# Side-chain substitutions in a minibinder against a YgjP-like protein

The target was the YgjP-like metallopeptidase domain-containing protein from Slackia.

Target sequence: MSHSTQAVLEVAGEHIRVTRRRNQRRMYIRAKAPDGRIEVSAPWRMGDAEIKRFVSAHIGWIEQQRLQLAERERLNPGAPTPEEIAEWRAVVAAFTPVLVERWAPIMGVKPGKLAYRSMVSRWGSCNVKTGRICINVQLAAHPPECLEYVVVHELCHLLEASHGPRFKALMDTFLPDWREREAKLRGGIRR

Starting minibinder: MSWSKEQVKFYIKLHFKEWKAEGFDFSVDEITDYFKQLVEDFGIKNKEQKEIVKEALKEAIKLAKKDEKNAKDKEEKEFAKNFIKAAEKILKKL

Backbone model:
Amino acid sequence: MSHSTQAVLEVAGEHIRVTRRRNQRRMYIRAKAPDGRIEVSAPWRMGDAEIKRFVSAHIGWIEQQRLQLAERERLNPGAPTPEEIAEWRAVVAAFTPVLVERWAPIMGVKPGKLAYRSMVSRWGSCNVKTGRICINVQLAAHPPECLEYVVVHELCHLLEASHGPRFKALMDTFLPDWREREAKLRGGIRR
Amino acid sequence: MSWSKEQVKFYIKLHFKEWKAEGFDFSVDEITDYFKQLVEDFGIKNKEQKEIVKEALKEAIKLAKKDEKNAKDKEEKEFAKNFIKAAEKILKKL
């Protein structure tokens, strides 16, 4: 069963890409990098006329978002937008607890709080004193096996703090294909 | 790699927004530990980079003080206070 559909609507001369999702309760408008195209995500049952009215009522706001996006891109080429970050956070927050509940017992560890951040130069972190695990929200933009790899990697730090041979042996035991998953992250973190 | 002042300010503001999105139930120690990680991620290697991070932290403190003053409920106000305390701890150590 499909959880989303896509359509294109015309509003005030703009072609608006609309995604409708079954478990979404609010409508969101965003201007997407780099070209500022307008995308709307909406509840499954929201009609075209209501979406058009919403977009039309927010045209001024949309233009301001486009101006802000263009200035941000000029100063920080390729940086994630606040809207991308919010969407990524929602995805990572939905899946990470399930992965932690699966893996923590298998690995014999008890992590602390989970946090989801736009991390500058790492995919995750583990505070060994508190057990807090932080996951980079940008993992939402990568294959799902990468998020699992990072979760296992950070849980492994509760067993071995360094990245030496013991850490690698533990990773080989728990997630034998971890090097293949890590390779998919070599494109780096968008800043 | 060198970070511009604007980039450092952007990431510190972004972190403040992300904390708000997760709710306000983080202690000063938890926020401080995260700021330590953030500073490590910038990779300060010289005085110029240190001053960029210091200035960004000072701007973040200024913004958080405004949020504390304008807070609509106790949780938002307490988080702003905790954020300020954590940022000041890191600034003092730099």

All structures, and all verdicts on whether a substitution strengthened or weakened binding, were computed rather than measured.

## 1. E30W

Replacing Glu30 in the binder's second helix with tryptophan lowered predicted affinity. An acid gave way to a bulky aromatic ring, but neither design could be placed reliably on the target, so no contact explained the result. The starting design remained the template, the best design so far and the basis for the next variant.

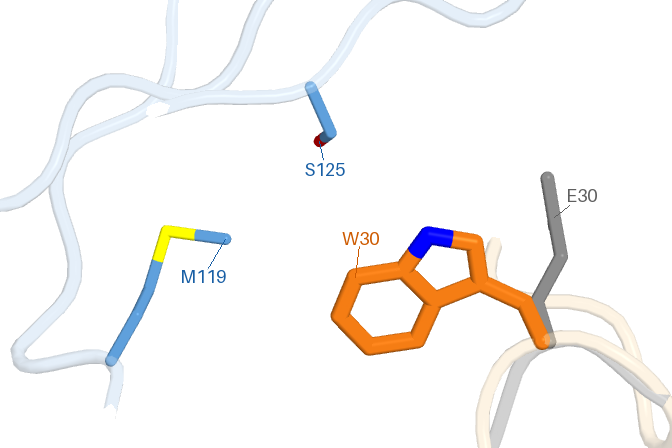
E30W near target Met119 and Ser125, with the old side chain in gray, the new one in orange and target residues in blue. Dashes in these pictures mark polar contacts in a single prediction; the text counts only contacts that most of the models share.

## 2. F10M

F10M, in the binder's first helix, was expected to hurt binding. Methionine is hydrophobic like phenylalanine but lacks its rigid ring. With the binding mode still uncertain, the cause could not be traced, and Phe10 stayed.

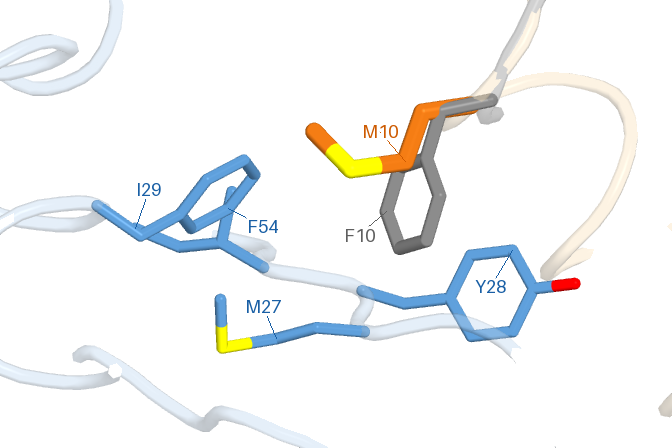
F10M with target Met27, Tyr28, Ile29 and Phe54.

## 3. W19L

With W19L in helix 1, predicted binding was greatly improved. The binder now took a well-defined position on the target, although Leu19 itself made no lasting contact there. The effect was presumably indirect: the bulky tryptophan may have obstructed the approach or disturbed the binder's own packing. This variant became the template.

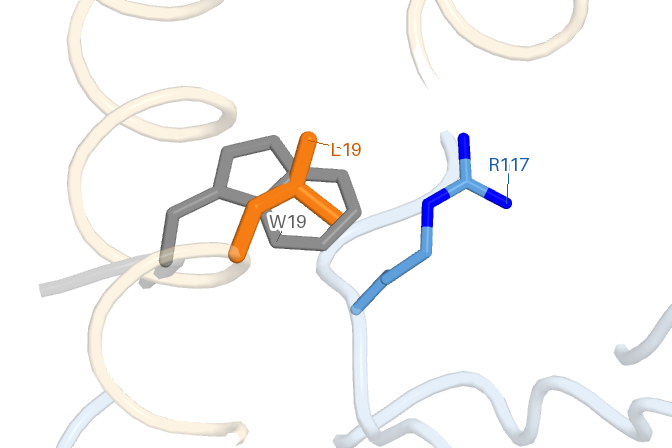
W19L beside target Arg117.

## 4. F10N, F26E and D41L

The variant combining F10N, F26E and D41L was predicted to bind far more weakly and was dropped. In the template, Phe10 lay against target Pro82 and Ile85, and the loop residue Phe26 against target Ala115 and Arg132. Binder Asp41, in helix 2, touched target Val120 and hydrogen-bonded to Ser121.

The variant had no dependable placement. Losing two aromatic surfaces and a hydrogen-bond acceptor could account for that, but the blame could not be divided.

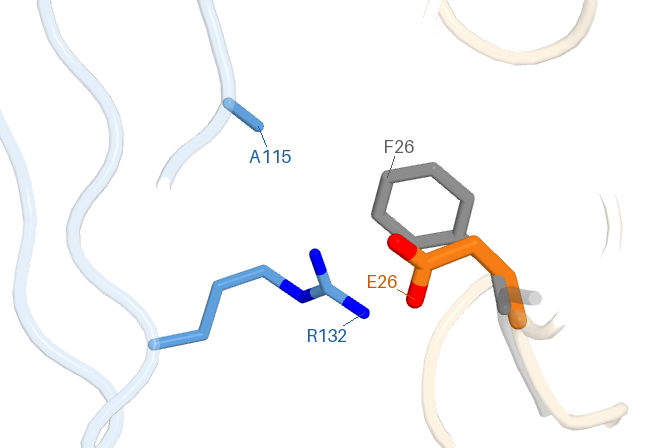
F26E overlaid near target Ala115 and Arg132.

## 5. E18P, D25Y and E40Q

Together, E18P, D25Y and E40Q sharply reduced predicted binding. Binder Glu18 had rested against target Arg117 and Ser118, hydrogen-bonding to the serine's backbone and side chain. Binder Asp25, in the loop, had formed salt bridges with target Lys113 and Arg132, while Glu40 in helix 2 had no persistent partner.

No convincing complex emerged. Proline may have distorted helix 1, and two acids facing a basic surface were gone, though these effects were not separated. The template was kept.

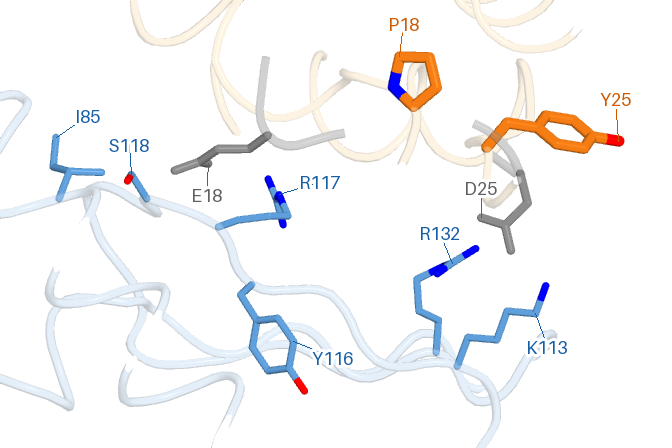
E18P and D25Y overlaid near target Lys113, Arg117, Ser118 and Arg132.

## 6. Y11E

Predicted affinity was much lower with Y11E. The template's Tyr11, in helix 1, had packed against target Val120 and Arg191, whereas the variant found no clear position. A glutamate might seem a natural partner for arginine, but the broad ring probably mattered more than charge, and the tyrosine was retained.

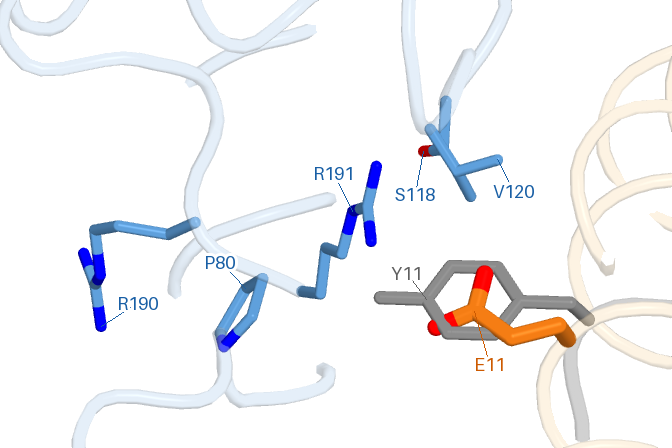
Y11E overlaid near target Val120, Arg190 and Arg191.

## 7. E22D

Shortening an acid in helix 1 through E22D made predicted affinity much higher. Asp22 kept the salt bridge to target Arg89 and the contact with Ala115, and it exchanged packing against target Tyr116 for a hydrogen bond to that residue's backbone. Further hydrogen bonds appeared between binder Glu6 and target Asn76, and between the binder's Ala21 backbone and target Arg89.

The shorter side chain plausibly let the helix settle closer while preserving the charge pair. The template now carried W19L and E22D.

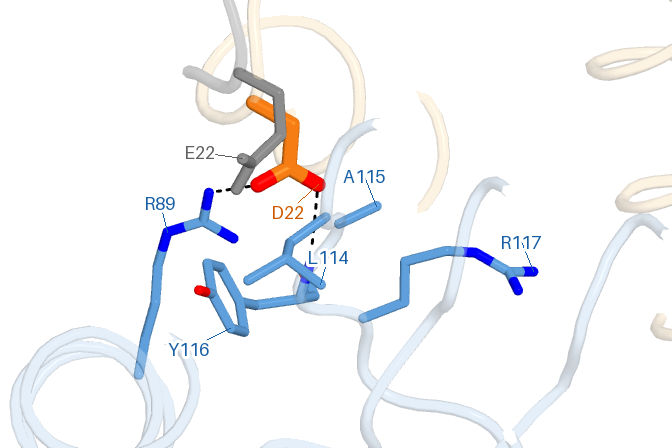
E22D with target Arg89, Ala115 and Tyr116.

## 8. L14Q

L14Q, in helix 1, was expected to hurt binding badly. Leu14 had touched both Ile85 and Ser118 of the target, but glutamine kept only Ile85, and binder Phe26 lost target Ala115. Gains elsewhere, including a salt bridge from binder Asp41 to target Arg122, did not compensate. A polar amide seemed ill suited to this packing site, so Leu14 stayed.

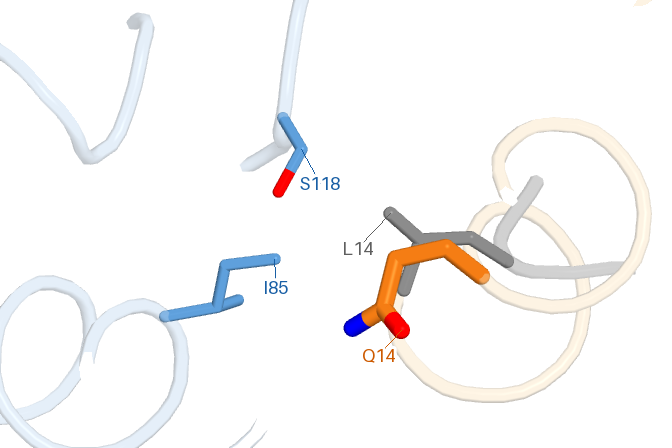
L14Q with target Ile85 and Ser118.

## 9. E18D

The E18D variant was predicted to bind much more weakly and was set aside. Asp18 still touched target Arg117, kept the hydrogen bonds to Ser118 and even gained a salt bridge to Arg89. However, it no longer packed against Ser118, and the hydrogen bonds from binder Glu6 and Ala21 disappeared.

The shortening that suited position 22 may here have pulled the helix out of its best alignment. An added salt bridge did not guarantee a better interface.

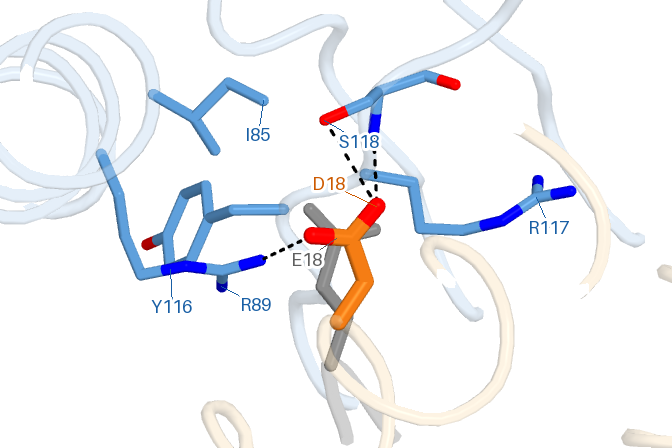
E18D with target Arg89, Arg117 and Ser118.

## 10. Y11Q

Y11Q caused a large drop in predicted affinity. Without the tyrosine that had lain against target Val120 and Arg191, the binder could not be positioned with confidence. Since neutral glutamine fared poorly just as glutamate had, the missing ring was a likelier cause than charge. The template stood.

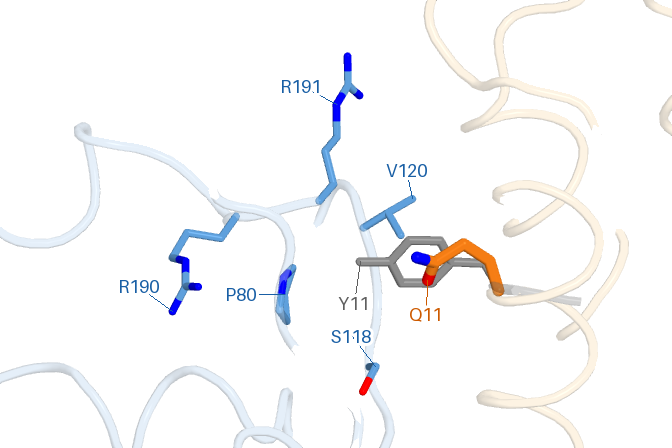
Y11Q overlaid near target Val120, Arg190 and Arg191.

## 11. W3F, Q7K and Y11L

Predicted binding was severely reduced by W3F, Q7K and Y11L in combination. Binder Trp3 and Tyr11 had both leaned on target Val120 and Arg191, while binder Gln7 had touched target Asn76 and hydrogen-bonded to the Arg191 backbone.

The variant lacked a reliable binding mode. That was consistent with a need for a ring at position 11, although the accompanying substitutions prevented a firm conclusion. The variant was not kept.

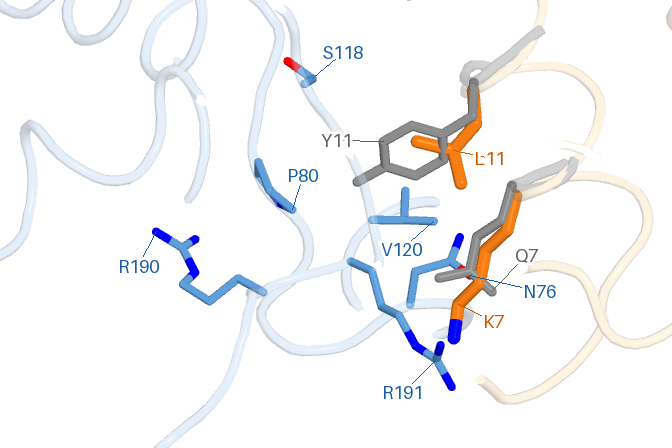
Y11L and Q7K overlaid near target Asn76, Val120 and Arg191.

## 12. F10V

With F10V, predicted affinity was far lower. The template's Phe10 had rested on target Ile85, and the valine variant had no well-defined placement. Valine is hydrophobic, but it is short and less favorable in helices, so it may have failed to span the gap. Phe10 was retained.

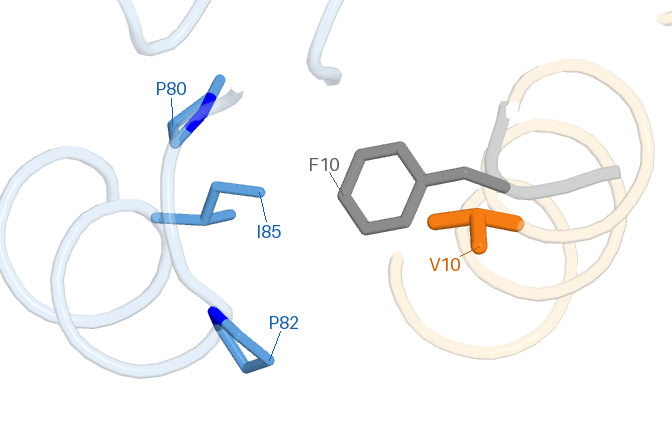
F10V with target Pro80, Pro82 and Ile85.

## 13. Q7N

Q7N, early in helix 1, reduced predicted binding. Asn7 still touched target Asn76 and gained a hydrogen bond to it through its own backbone, but the bond to the target's Arg191 backbone was lost. Binder Trp3 also came away from target Val120 and Arg191. The shorter amide appeared to unsettle the binder's N-terminal end, and the template kept Gln7.

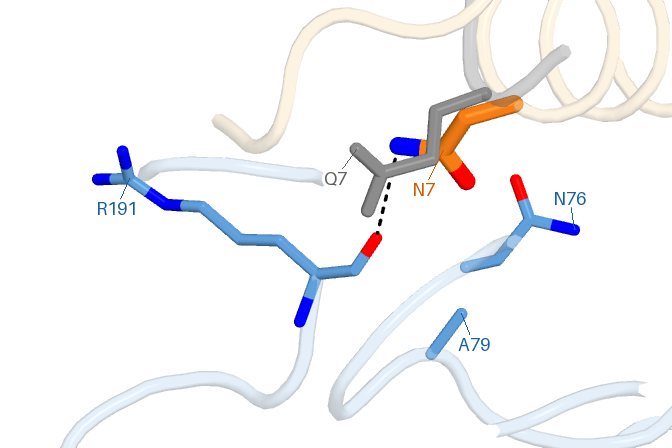
Q7N with target Asn76, Ala79 and Arg191.

## 14. W3F, H15L and Y34E

The variant carrying W3F, H15L and Y34E was predicted to bind more tightly. Phe3, in the N-terminal loop, preserved the tryptophan's contacts with target Val120 and Arg191. Leu15 in helix 1 packed against target Arg117, which histidine had only grazed. In helix 2, Glu34 traded the tyrosine's packing against target Arg117 and Cys134 for a salt bridge to Arg117, and binder Glu18 gained one to the same arginine.

Arginine has a nonpolar stem and a charged tip, so a leucine with nearby acids plausibly suited it. No substitution could be credited alone, and all three entered the template.

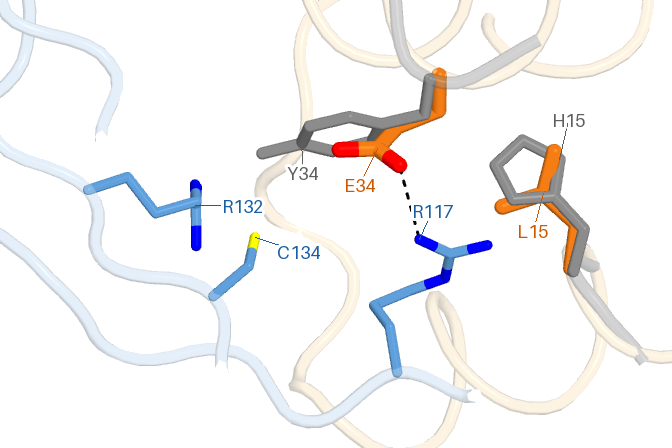
Y34E and H15L with target Arg117, Arg132 and Cys134.

## 15. Q7I

Q7I was expected to hurt binding greatly. Isoleucine touched target Asn76 just as Gln7 did in this template, so the local contact offered no explanation. Farther along, binder Leu14 lost target Ser118, while target Arg117 lost its packing with Leu15 and its salt bridge with Glu18, engaging binder Leu19 and Asp22 instead. The branched side chain may have shifted the helix. Gln7 stayed.

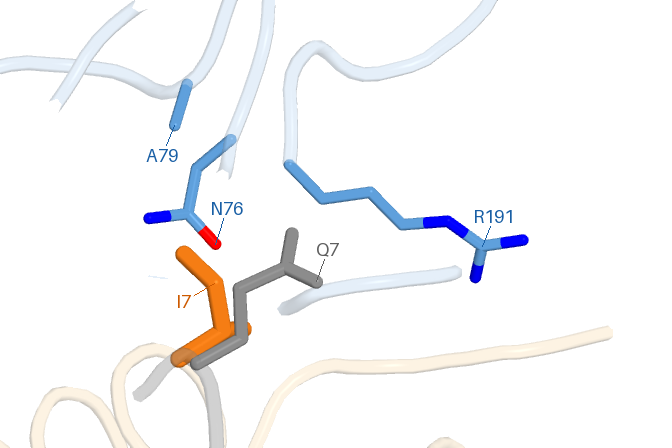
Q7I with target Asn76, Ala79 and Arg191.

## 16. E6D, L15N and E30S

Predicted affinity was lower with E6D, L15N and E30S. Binder position 6 only brushed target Leu75 and Asn76 in either form. Asn15 lost most of the leucine's contact with target Arg117, and Ser30 offered target Arg132 a hydrogen bond in place of a salt bridge. Binder Ala21 and Asp22 also lost their hydrogen bonds to target Arg89 and Tyr116.

A looser hold on the arginines was a reasonable explanation, though no substitution was isolated. The template did not change.

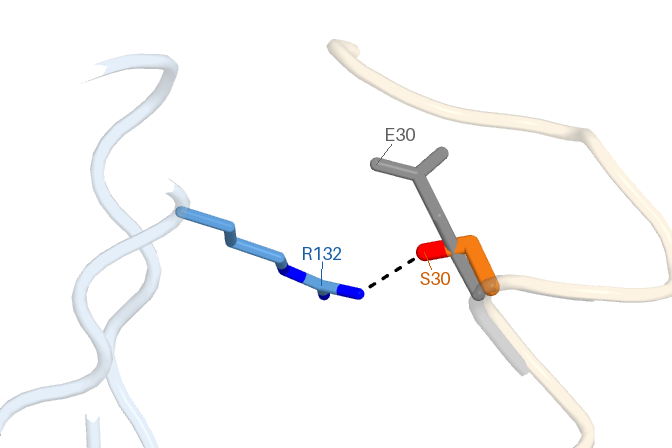
E30S beside target Arg132.

## 17. D22N

D22N left predicted binding greatly reduced. Asp22 had paired with target Arg89, touched Ala115 and hydrogen-bonded to the Tyr116 backbone, whereas the variant gave no trustworthy complex. Asparagine is nearly the same size but neutral, which suggested that the charge shared by aspartate and glutamate was important here. Asp22 was kept.

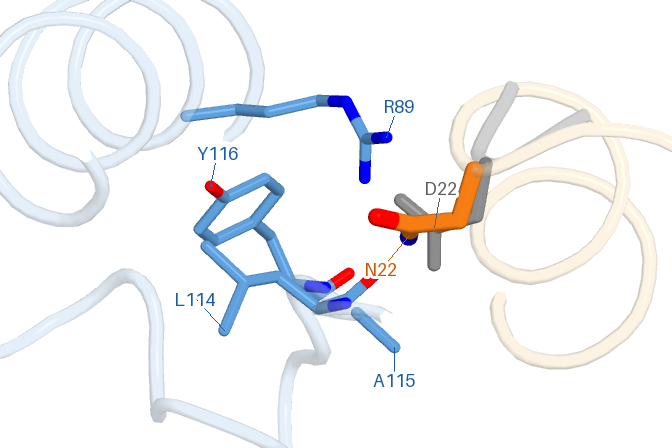
D22N overlaid near target Arg89, Ala115 and Tyr116.

## The final design and what the target favored

The best design overall was variant 14, which carried W3F, H15L, W19L, E22D and Y34E and was predicted to bind far more tightly than the start.

Final sequence: MSFSKEQVKFYIKLLFKELKADGFDFSVDEITDEFKQLVEDFGIKNKEQKEIVKEALKEAIKLAKKDEKNAKDKEEKEFAKNFIKAAEKILKKL

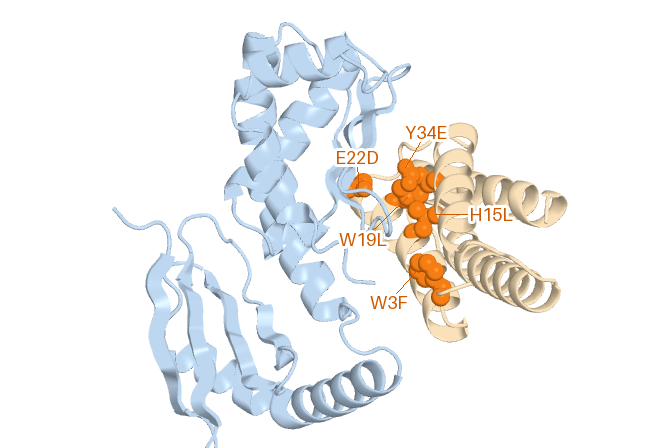
The final complex, with the target in pale blue, the binder in pale orange and side chains that differ from the start as orange spheres.

The predictions favored a binder whose first helix supplied large packing side chains: Phe10 against target Pro82 and Ile85, Tyr11 against Val120 and Arg191, and Leu14 against Ile85 and Ser118. Binder Phe3 and Leu15 extended this surface. Glutamine was preferred at position 7, and leucine over tryptophan at position 19.

They also favored acids of suitable length facing the target's basic residues. Position 18 did best with glutamate, reaching target Arg117 and Ser118, and position 22 with the shorter aspartate, pairing with target Arg89. Binder Asp25, Glu30 and Glu34 added salt bridges across target Lys113, Arg132 and Arg117, supported by contacts from binder Phe26 and Asp41, although their individual contributions were less certain.

The changes to avoid, by these predictions, were removing the rings at binder positions 10 and 11, making position 14 polar, shortening or branching Gln7, shortening Glu18 and neutralizing Asp22.